The surface this binder covers is a long, mostly helical face of phage regulatory protein CII (CP76) from Comamonadaceae. Leucines, valines and methionines run along it, with a row of serines on one side and a few charged residues at one end. The binder is a 65-residue minibinder that lays two helices against it.

The target sequence, possibly just one domain of the protein: MNEIDAAYNLVHDYKGGADSLGPRISKSATTLCHEVAEVGTAKLGLKTAVKISVISGDKRILEAFAVQMDCMVLPLPSALQLKGDSCMVRLSDVLRDSSELVRESMADLEDKALTDNERARLERICAQMISSVSAFMGAVNKCHLEGKRVEKDGAL

The starting binder: DDDDKEVKRLLREAADFNEKAADYLEEAAEKGKNGREAFEKAAEYVFKAPILLIRAFRLIRRMKQ

Predicted complex (target, then binder):
Amino acid sequence: MNEIDAAYNLVHDYKGGADSLGPRISKSATTLCHEVAEVGTAKLGLKTAVKISVISGDKRILEAFAVQMDCMVLPLPSALQLKGDSCMVRLSDVLRDSSELVRESMADLEDKALTDNERARLERICAQMISSVSAFMGAVNKCHLEGKRVEKDGAL
Amino acid sequence: DDDDKEVKRLLREAADFNEKAADYLEEAAEKGKNGREAFEKAAEYVFKAPILLIRAFRLIRRMKQ
Repeated sequence: MNEIDAAYNLVHDYKGGADSLGPRISKSATTLCHEVAEVGTAKLGLKTAVKISVISGDKRILEAFAVQMDCMVLPLPSALQLKGDSCMVRLSDVLRDSSELVRESMADLEDKALTDNERARLERICAQMISSVSAFMGAVNKCHLEGKRVEKDGAL
Repeated sequence: DDDDKEVKRLLREAADFNEKAADYLEEAAEKGKNGREAFEKAAEYVFKAPILLIRAFRLIRRMKQ
């Protein structure tokens, strides 16, 4: 799915479609529809693509860019993943989950056929690795903030 | 088949980086407060493997079932 197809689907899948989304970015529904369908000389501007992505929460335009650049999209750490542990523990978790994915992928590919169950299991392990990366980034930010507090308080 | 070889190559490279990361994490744990440099090296190596694994996983998803 390219970025223009992604934008078309984003607008038309949004609840209420362009009639709902257009006014939120100060565009008529007709103008927005023409831009994502490239009707005539209509073009979807980059700022418009960002605005509709942020308002909808729909990442498919961003993902289309990432795929074409041989990248993936990772969410920023959420507050729910920040537990106030040491950066060392969170980094160790990333290594553990990454190593598990390596081991399980090698084992599953030895059978020459990847079953549906093996594929689903590898997907869950990959998601766990991504989650641990996000948690580490949250821990880094917490360690940084706590370091600044200790420096300010000095002898306490 | 070319995807199969590339996946195995990526997995081996990721394993090698994870071995280096494990060595530096162990060093950082042993040195405690003096282990900052080892911790930073561990972090450097820990994040090399996920990039390779994500590429390998994308190839695995495309492989014929």

Every structure and every verdict on binding here comes from computation, with no experiment behind it. Each round makes replacements in the running best and is compared with it. Residues numbered up to 65 below are the binder's, and all higher numbers are the target's.

Round 1 combines A14Y and F47L. Ala14, on the first helix, only grazes the target's Val102, while Phe47, on the second, rests against Val133 and Phe136. The variant ranks far lower and cannot be placed on the target with confidence. Tyrosine may crowd the interface, or leucine may cover too little of the hydrophobic patch.

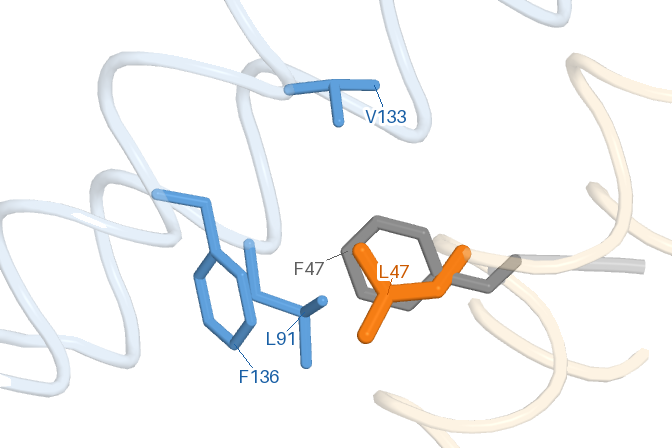
F47L laid onto the earlier design's pose near Leu91, Val133 and Phe136, with the old side chain gray, the new one orange and target residues blue. Each close-up shows one of several predicted models, with close polar atoms joined by dashes; only those that persist from model to model count as bonds in the text.

Round 2 tries A28Q and Q65E. Ala28 sits against the target's Met88, and the terminal Gln65 has no steady partner. This is a far poorer predicted binder, again without a reliable pose. Glutamine might not fit where alanine did, but there are no contacts to check that against.

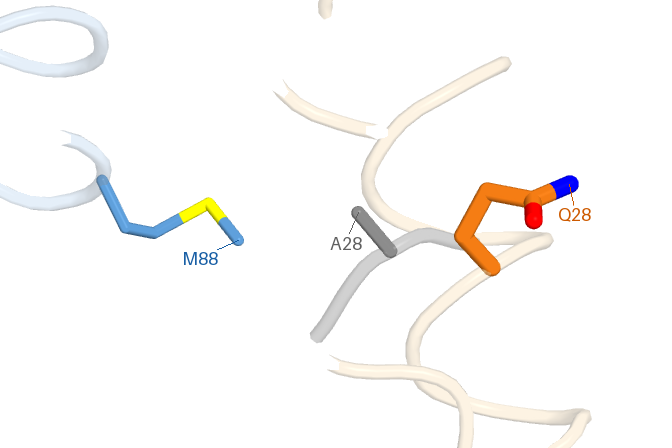
A28Q laid onto the earlier design's pose, beside target Met88.

In round 3, F47Y changes the ring lying on Val133 and Phe136, and Q65N shortens the unengaged terminal side chain. The pair is computed to be strongly unfavorable, and no dependable pose emerges. I suspect the tyrosine, since burying a hydroxyl among nonpolar groups is usually costly.

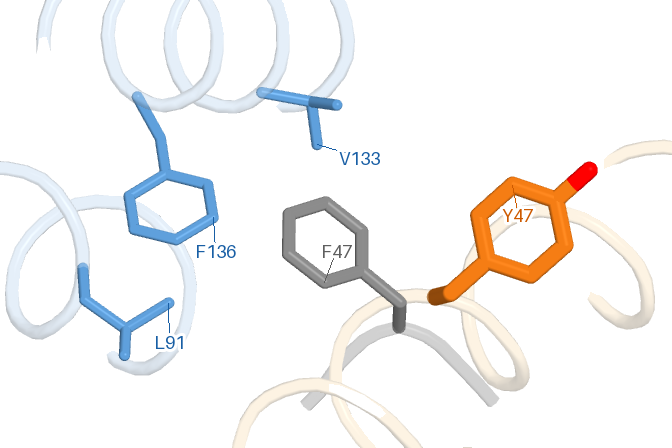
F47Y with target Leu91, Val133 and Phe136.

Round 4 makes F57L and K64P. Phe57 leans on the target's Leu122 and Glu123, while Lys64, in the tail, holds no lasting contact. The result is a far better predicted binder and becomes the running best. Leu57 meets Glu123 and Cys126, and Pro64 brushes Arg119. Val7 and Met63 also gain Leu109, and Met63 makes a backbone hydrogen bond with Arg119. A smaller side chain and a stiffer tail may let this end settle closer, though their contributions cannot be separated.

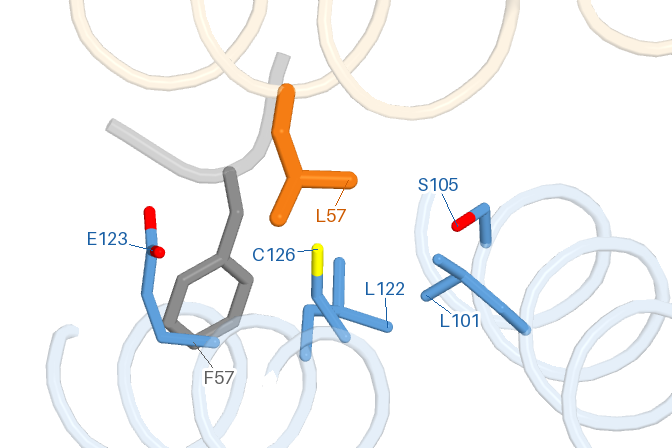
F57L among target Leu101, Ser105, Leu122, Glu123 and Cys126.

Round 5 brings A29K and Q65N. Ala29 skims Met88, and Gln65 by now hydrogen-bonds to the target's Asp116. The variant ranks higher, and both replacements are carried forward. Lys29 lightly touches Met88 and Ser92, and Asn65 hydrogen-bonds to Arg119. Elsewhere Ala42 gains Leu91, Ala43 trades Leu91 for Phe136 and Phe47 reaches Met137, while Ala21 leaves Leu95. The benefit may lie in this reseating. That Asn65 is accepted here also points toward tyrosine as the trouble in round 3.

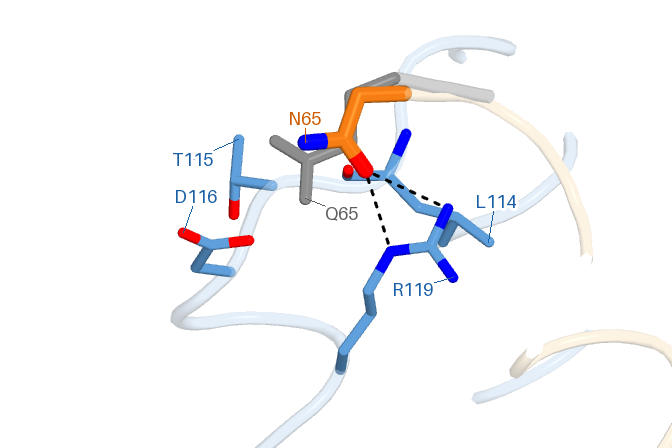
Q65N near target Leu114, Thr115, Asp116 and Arg119.

Round 6 pairs L11E with F39M. Leu11 covers Ser105 and Met106, and Phe39 nestles among the target's Cys87, Met88, Leu91 and Phe136. The design ranks far lower, with no trustworthy placement. A charge beside Met106 and a flexible chain in place of a broad ring could each undo the packing.

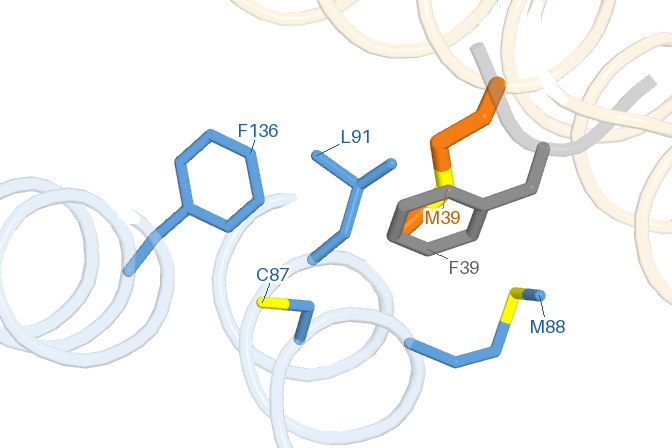
F39M with target Cys87, Met88, Leu91 and Phe136.

Round 7 changes two alanines through A14G and A42L. The first is in marginal contact with Val102, and the second lies on Leu91. This is computed to be unfavorable. Gly14 has no steady contact and Leu42 keeps Leu91, but despite some gains nearby, Leu25 loses Leu91, and Phe39 and Ala43 both lose Phe136. The leucine may displace its neighbors, and glycine may loosen the first helix.

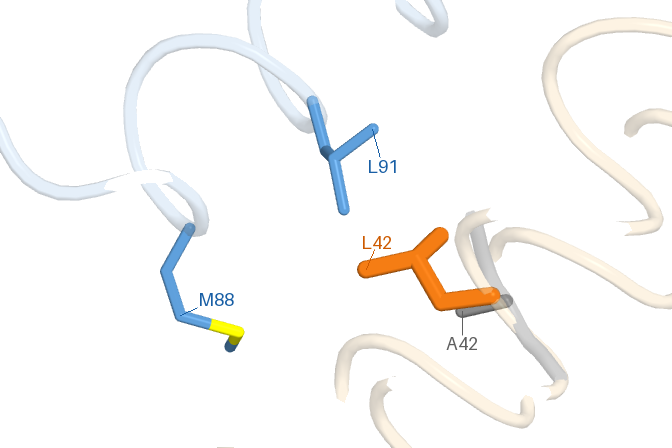
A42L beside target Met88 and Leu91.

Round 8 tests A15R and L25I. Ala15 just reaches Val102, and Leu25 lies across the target's Met88, Leu91 and Ser92. The ranking hardly moves, so the running best stands. Arg15 rests on Met106, and Ile25 shifts to Leu91 and Leu95, while Ala42 and Val46 each give up a contact. Gains and losses may simply cancel.

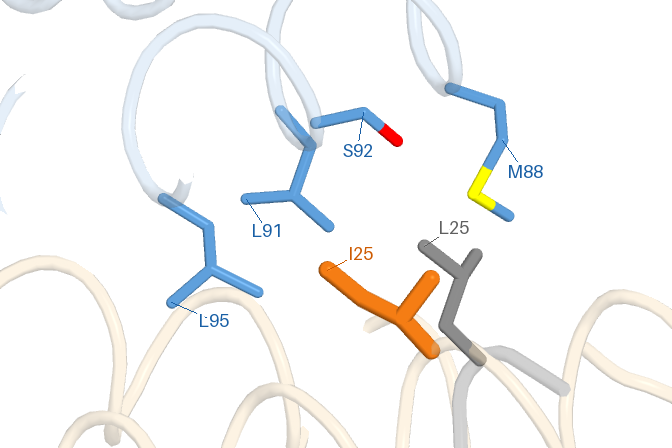
L25I with target Met88, Leu91, Ser92 and Leu95.

Round 9 replaces that same leucine with L25K and adds R58Y, at an arginine that has no steady partner in the running best. The variant ranks about level and is not kept. Lys25 retains Met88, Leu91 and Ser92 and adds Leu95, while Tyr58 stays unengaged. Probably the lysine's methylenes stand in for leucine while its charge reaches solvent.

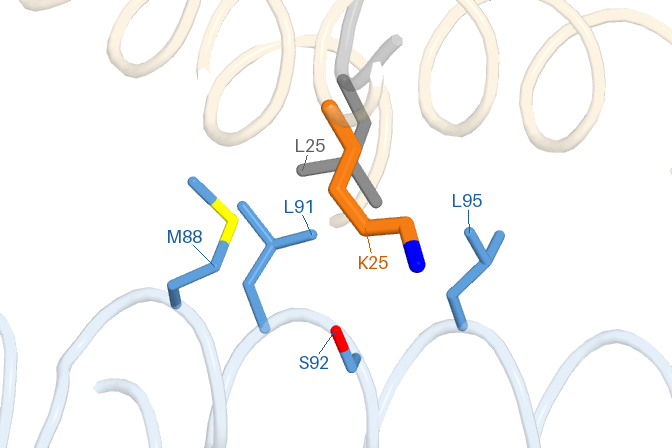
L25K against target Met88, Leu91, Ser92 and Leu95.

In round 10, F39L alters the ring held by Cys87, Met88, Leu91 and Phe136, and R61K alters the arginine salt-bridged to Glu123. The outcome is a poorer predicted binder. Leu39 contacts only Leu82 and Met88, and Lys61 merely brushes Arg119 and Glu123. Both ends of the second helix lose interactions, and either loss could explain the drop.

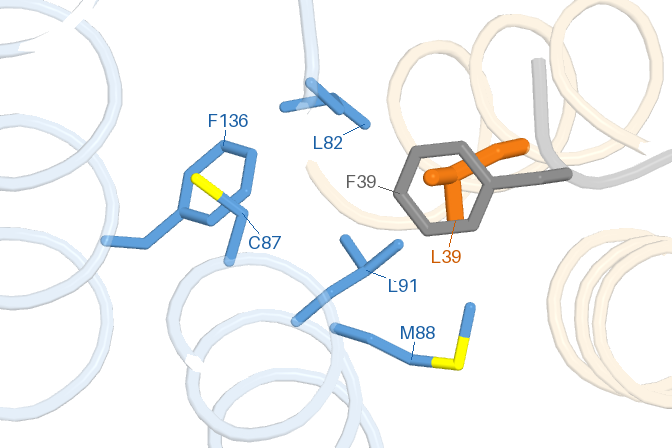
F39L among target Leu82, Cys87, Met88, Leu91 and Phe136.

Round 11 makes R12K, at a residue grazing Met106, and A43V, at one touching Phe136. Predicted binding is essentially unchanged, and neither is retained. Lys12 remains peripheral, and Val43 touches both Leu91 and Phe136, while Ala42 loses Leu91 and Pro50 loses Val133. There seems to be room for valine, with no evident reward.

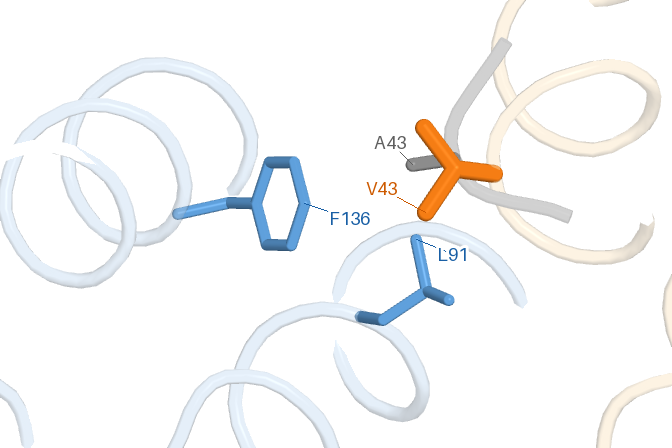
A43V beside target Leu91 and Phe136.

Round 12 introduces P50A and L57A. Pro50 sits on the target's Met129 and Val133, and Leu57 on Glu123 and Cys126. Together they are computed to be highly unfavorable. Ala50 keeps only Met129, Ala57 scarcely reaches Cys126, and Asn18 loses its hydrogen bond to Ser99. Alanine suits a helix, but here it probably leaves the interface underfilled.

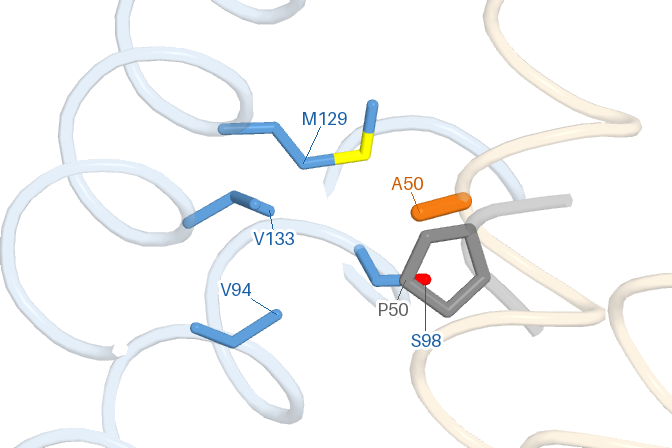
P50A with target Val94, Ser98, Met129 and Val133.

Round 13 combines F39H, in the cluster around Leu91 and Phe136, with L53I, at a leucine touching Ser98, Leu101, Val102 and Met129. The variant is a much poorer predicted binder. His39 holds only Met88, and Ile53 loses Met129. A polar ring likely suits the cluster badly, and isoleucine's earlier branch may keep it from spanning both target helices.

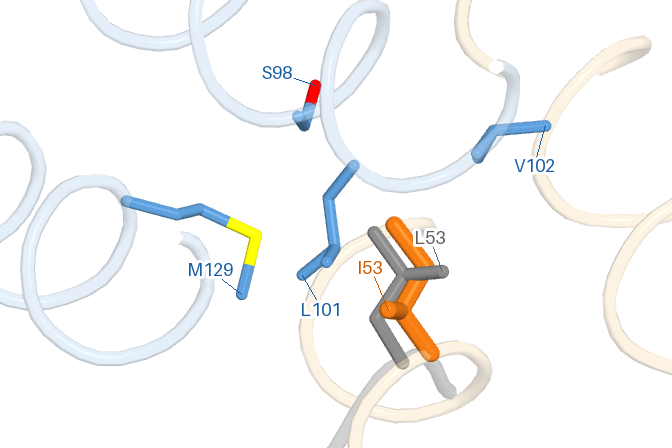
L53I among target Ser98, Leu101, Val102 and Met129.

Round 14 tries L11F and L57F, where Leu11 contacts Ser105 and Met106, and Leu57 contacts Glu123 and Cys126. It ranks far below the running best. Phe11 adds Leu109 as Val7 loses it, and Phe57 returns to Leu122 and Glu123, leaving Cys126. The rings may be too bulky for close seating, which would agree with round 4.

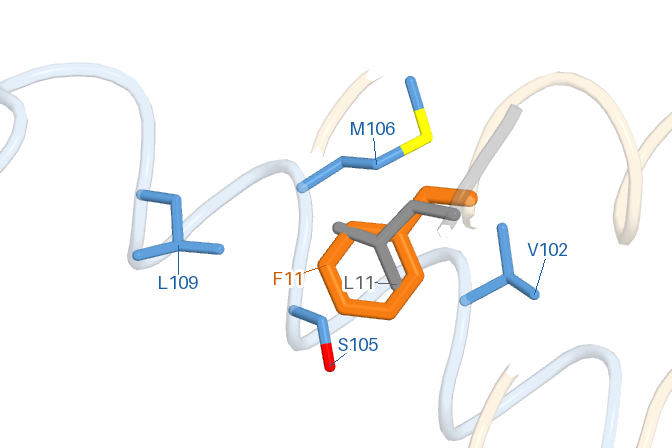
L11F with target Val102, Ser105, Met106 and Leu109.

Round 15 makes V46I and L57M. Val46 lies on the target's Val94 and Leu95, and Leu57 still on Glu123 and Cys126. The pair is computed to be roughly neutral and is set aside. Yet Ile46 adds Leu91 and Phe136, Met57 adds Leu101 and Leu122, and Arg61 now packs against Glu123. The contacts do not explain why this brings no gain.

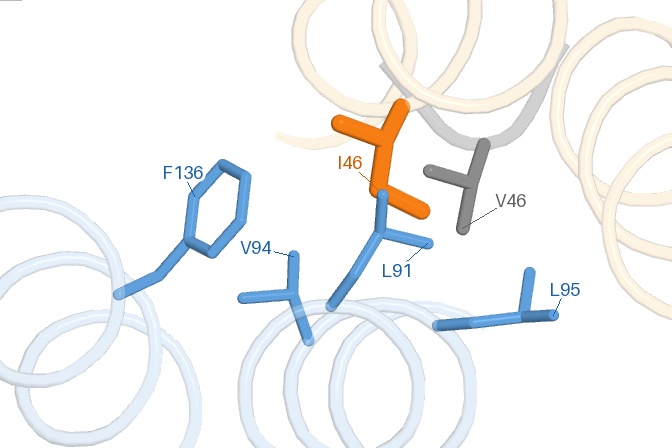
V46I among target Leu91, Val94, Leu95 and Phe136.

Round 16 couples the same L57M with P50V, at the proline resting on Met129 and Val133. This variant is a better predicted binder and takes over as the running best. Val50 keeps both partners, Met57 again spans Leu101, Leu122, Glu123 and Cys126, and Ala43 replaces Ala42 on Leu91. Valine plausibly fills the proline's space while restoring a backbone NH to the helix. Comparison with round 15 suggests that Val50 matters, although Ile46 could have masked a benefit from methionine there.

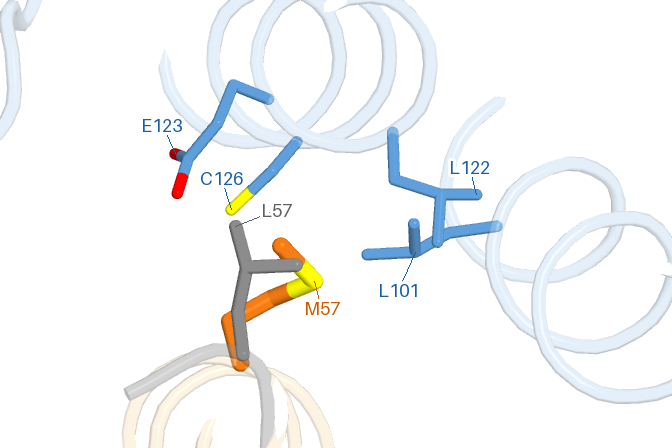
L57M with target Leu101, Leu122, Glu123 and Cys126.

Round 17 tests N18S and F39V. Asn18 lies against Leu95 and hydrogen-bonds to the target's Ser98 and Ser99, while Phe39 occupies its usual cluster. The design ranks far lower. Ser18 loses both hydrogen bonds and only skims the three partners, and Val39 hardly reaches Met88 and Leu91. Both side chains appear too short.

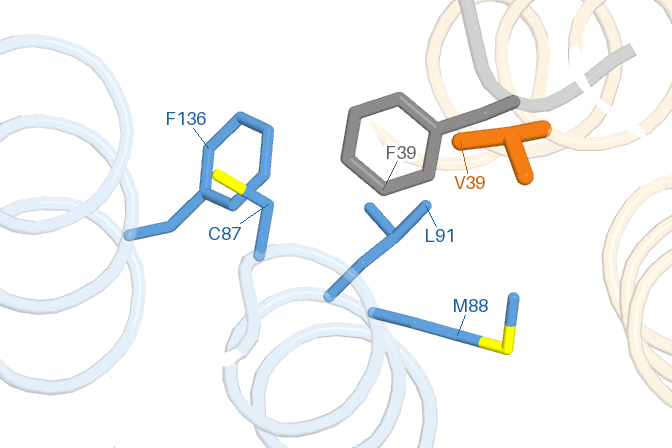
F39V near target Cys87, Met88, Leu91 and Phe136.

Round 18 repeats N18S, this time with K29I, at a lysine that now rests on Met88. The combination is computed to be unfavorable. Ile29 keeps Met88, while Ser18 again makes only glancing contact, so the missing hydrogen bonds are the likelier cause. The steeper fall in round 17 suggests that losing Phe39 carries its own cost.

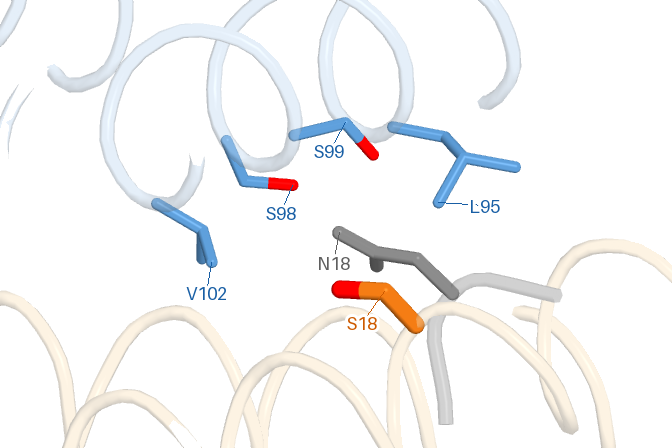
N18S with target Leu95, Ser98, Ser99 and Val102.

Round 19 brings D4N and L25T. Asp4 is at the fringe of Leu109, and Leu25 covers Met88, Leu91 and Ser92. The variant ranks about the same, leaving the running best in place. Asn4 stays marginal, and Thr25 only brushes the leucine's partners and Leu95, which suggests that close packing at position 25 contributes little.

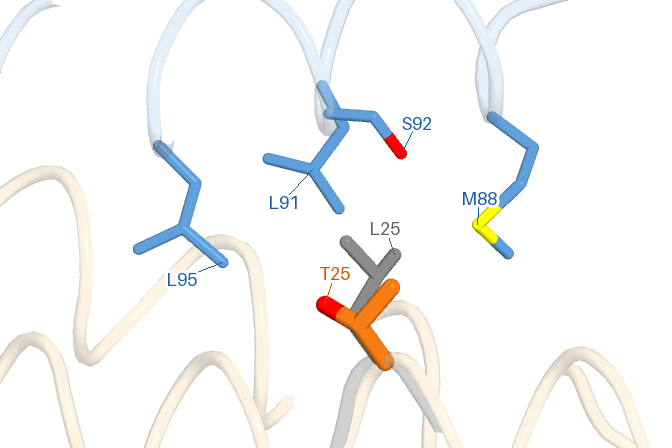
L25T beside target Met88, Leu91, Ser92 and Leu95.

The best design overall is the one from round 16, a far better predicted binder than the start, with a confidently modelled interface. It differs from the starting sequence by A29K, P50V, F57M, K64P and Q65N.

Its sequence: DDDDKEVKRLLREAADFNEKAADYLEEAKEKGKNGREAFEKAAEYVFKAVILLIRAMRLIRRMPN

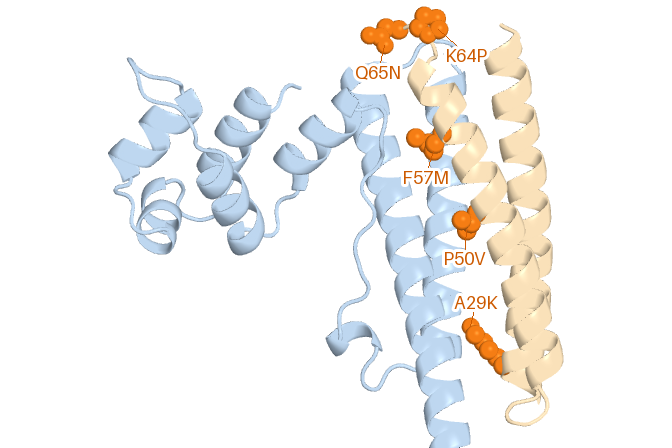
The whole final complex, with the target pale blue, the binder pale orange and the side chains that differ from the start as orange spheres.

On this target, the predictions favor a closely fitted hydrophobic stripe along the binder's second helix. It begins with Phe39 against the target's Cys87, Met88, Leu91 and Phe136, and Phe47 against Val133, Phe136 and Met137. Every variant that replaces either ring ranks lower, although each also carries a second replacement. Medium-sized nonpolar side chains continue the stripe: Val46 on Val94 and Leu95, Val50 on Met129 and Val133, Leu53 between Val102 and Met129, and methionine or leucine at 57 reaching Cys126. On the first helix, Leu11 covers Met106.

The favored polar contacts are Asn18 to the target's Ser98 and Ser99, Arg61 to Glu123, and a tail of Met63, Pro64 and Asn65 that hydrogen-bonds to Arg119, with Asn65 also reaching Asp116. Position 25 is permissive despite its contacts, and the replacements tried at 4, 12, 15, 43 and 58 appear to matter little.

With the same caution about paired replacements, the predictions argue against shortening Asn18, trimming 50 and 57 to alanine, putting polar or charged groups at 11, 39 or 47, and placing aromatic rings at 11 or 57. Added bulk at the alanines 14, 28 and 42 is also suspect. What they reward is a side chain sized to its site, which is not always the one that touches the most.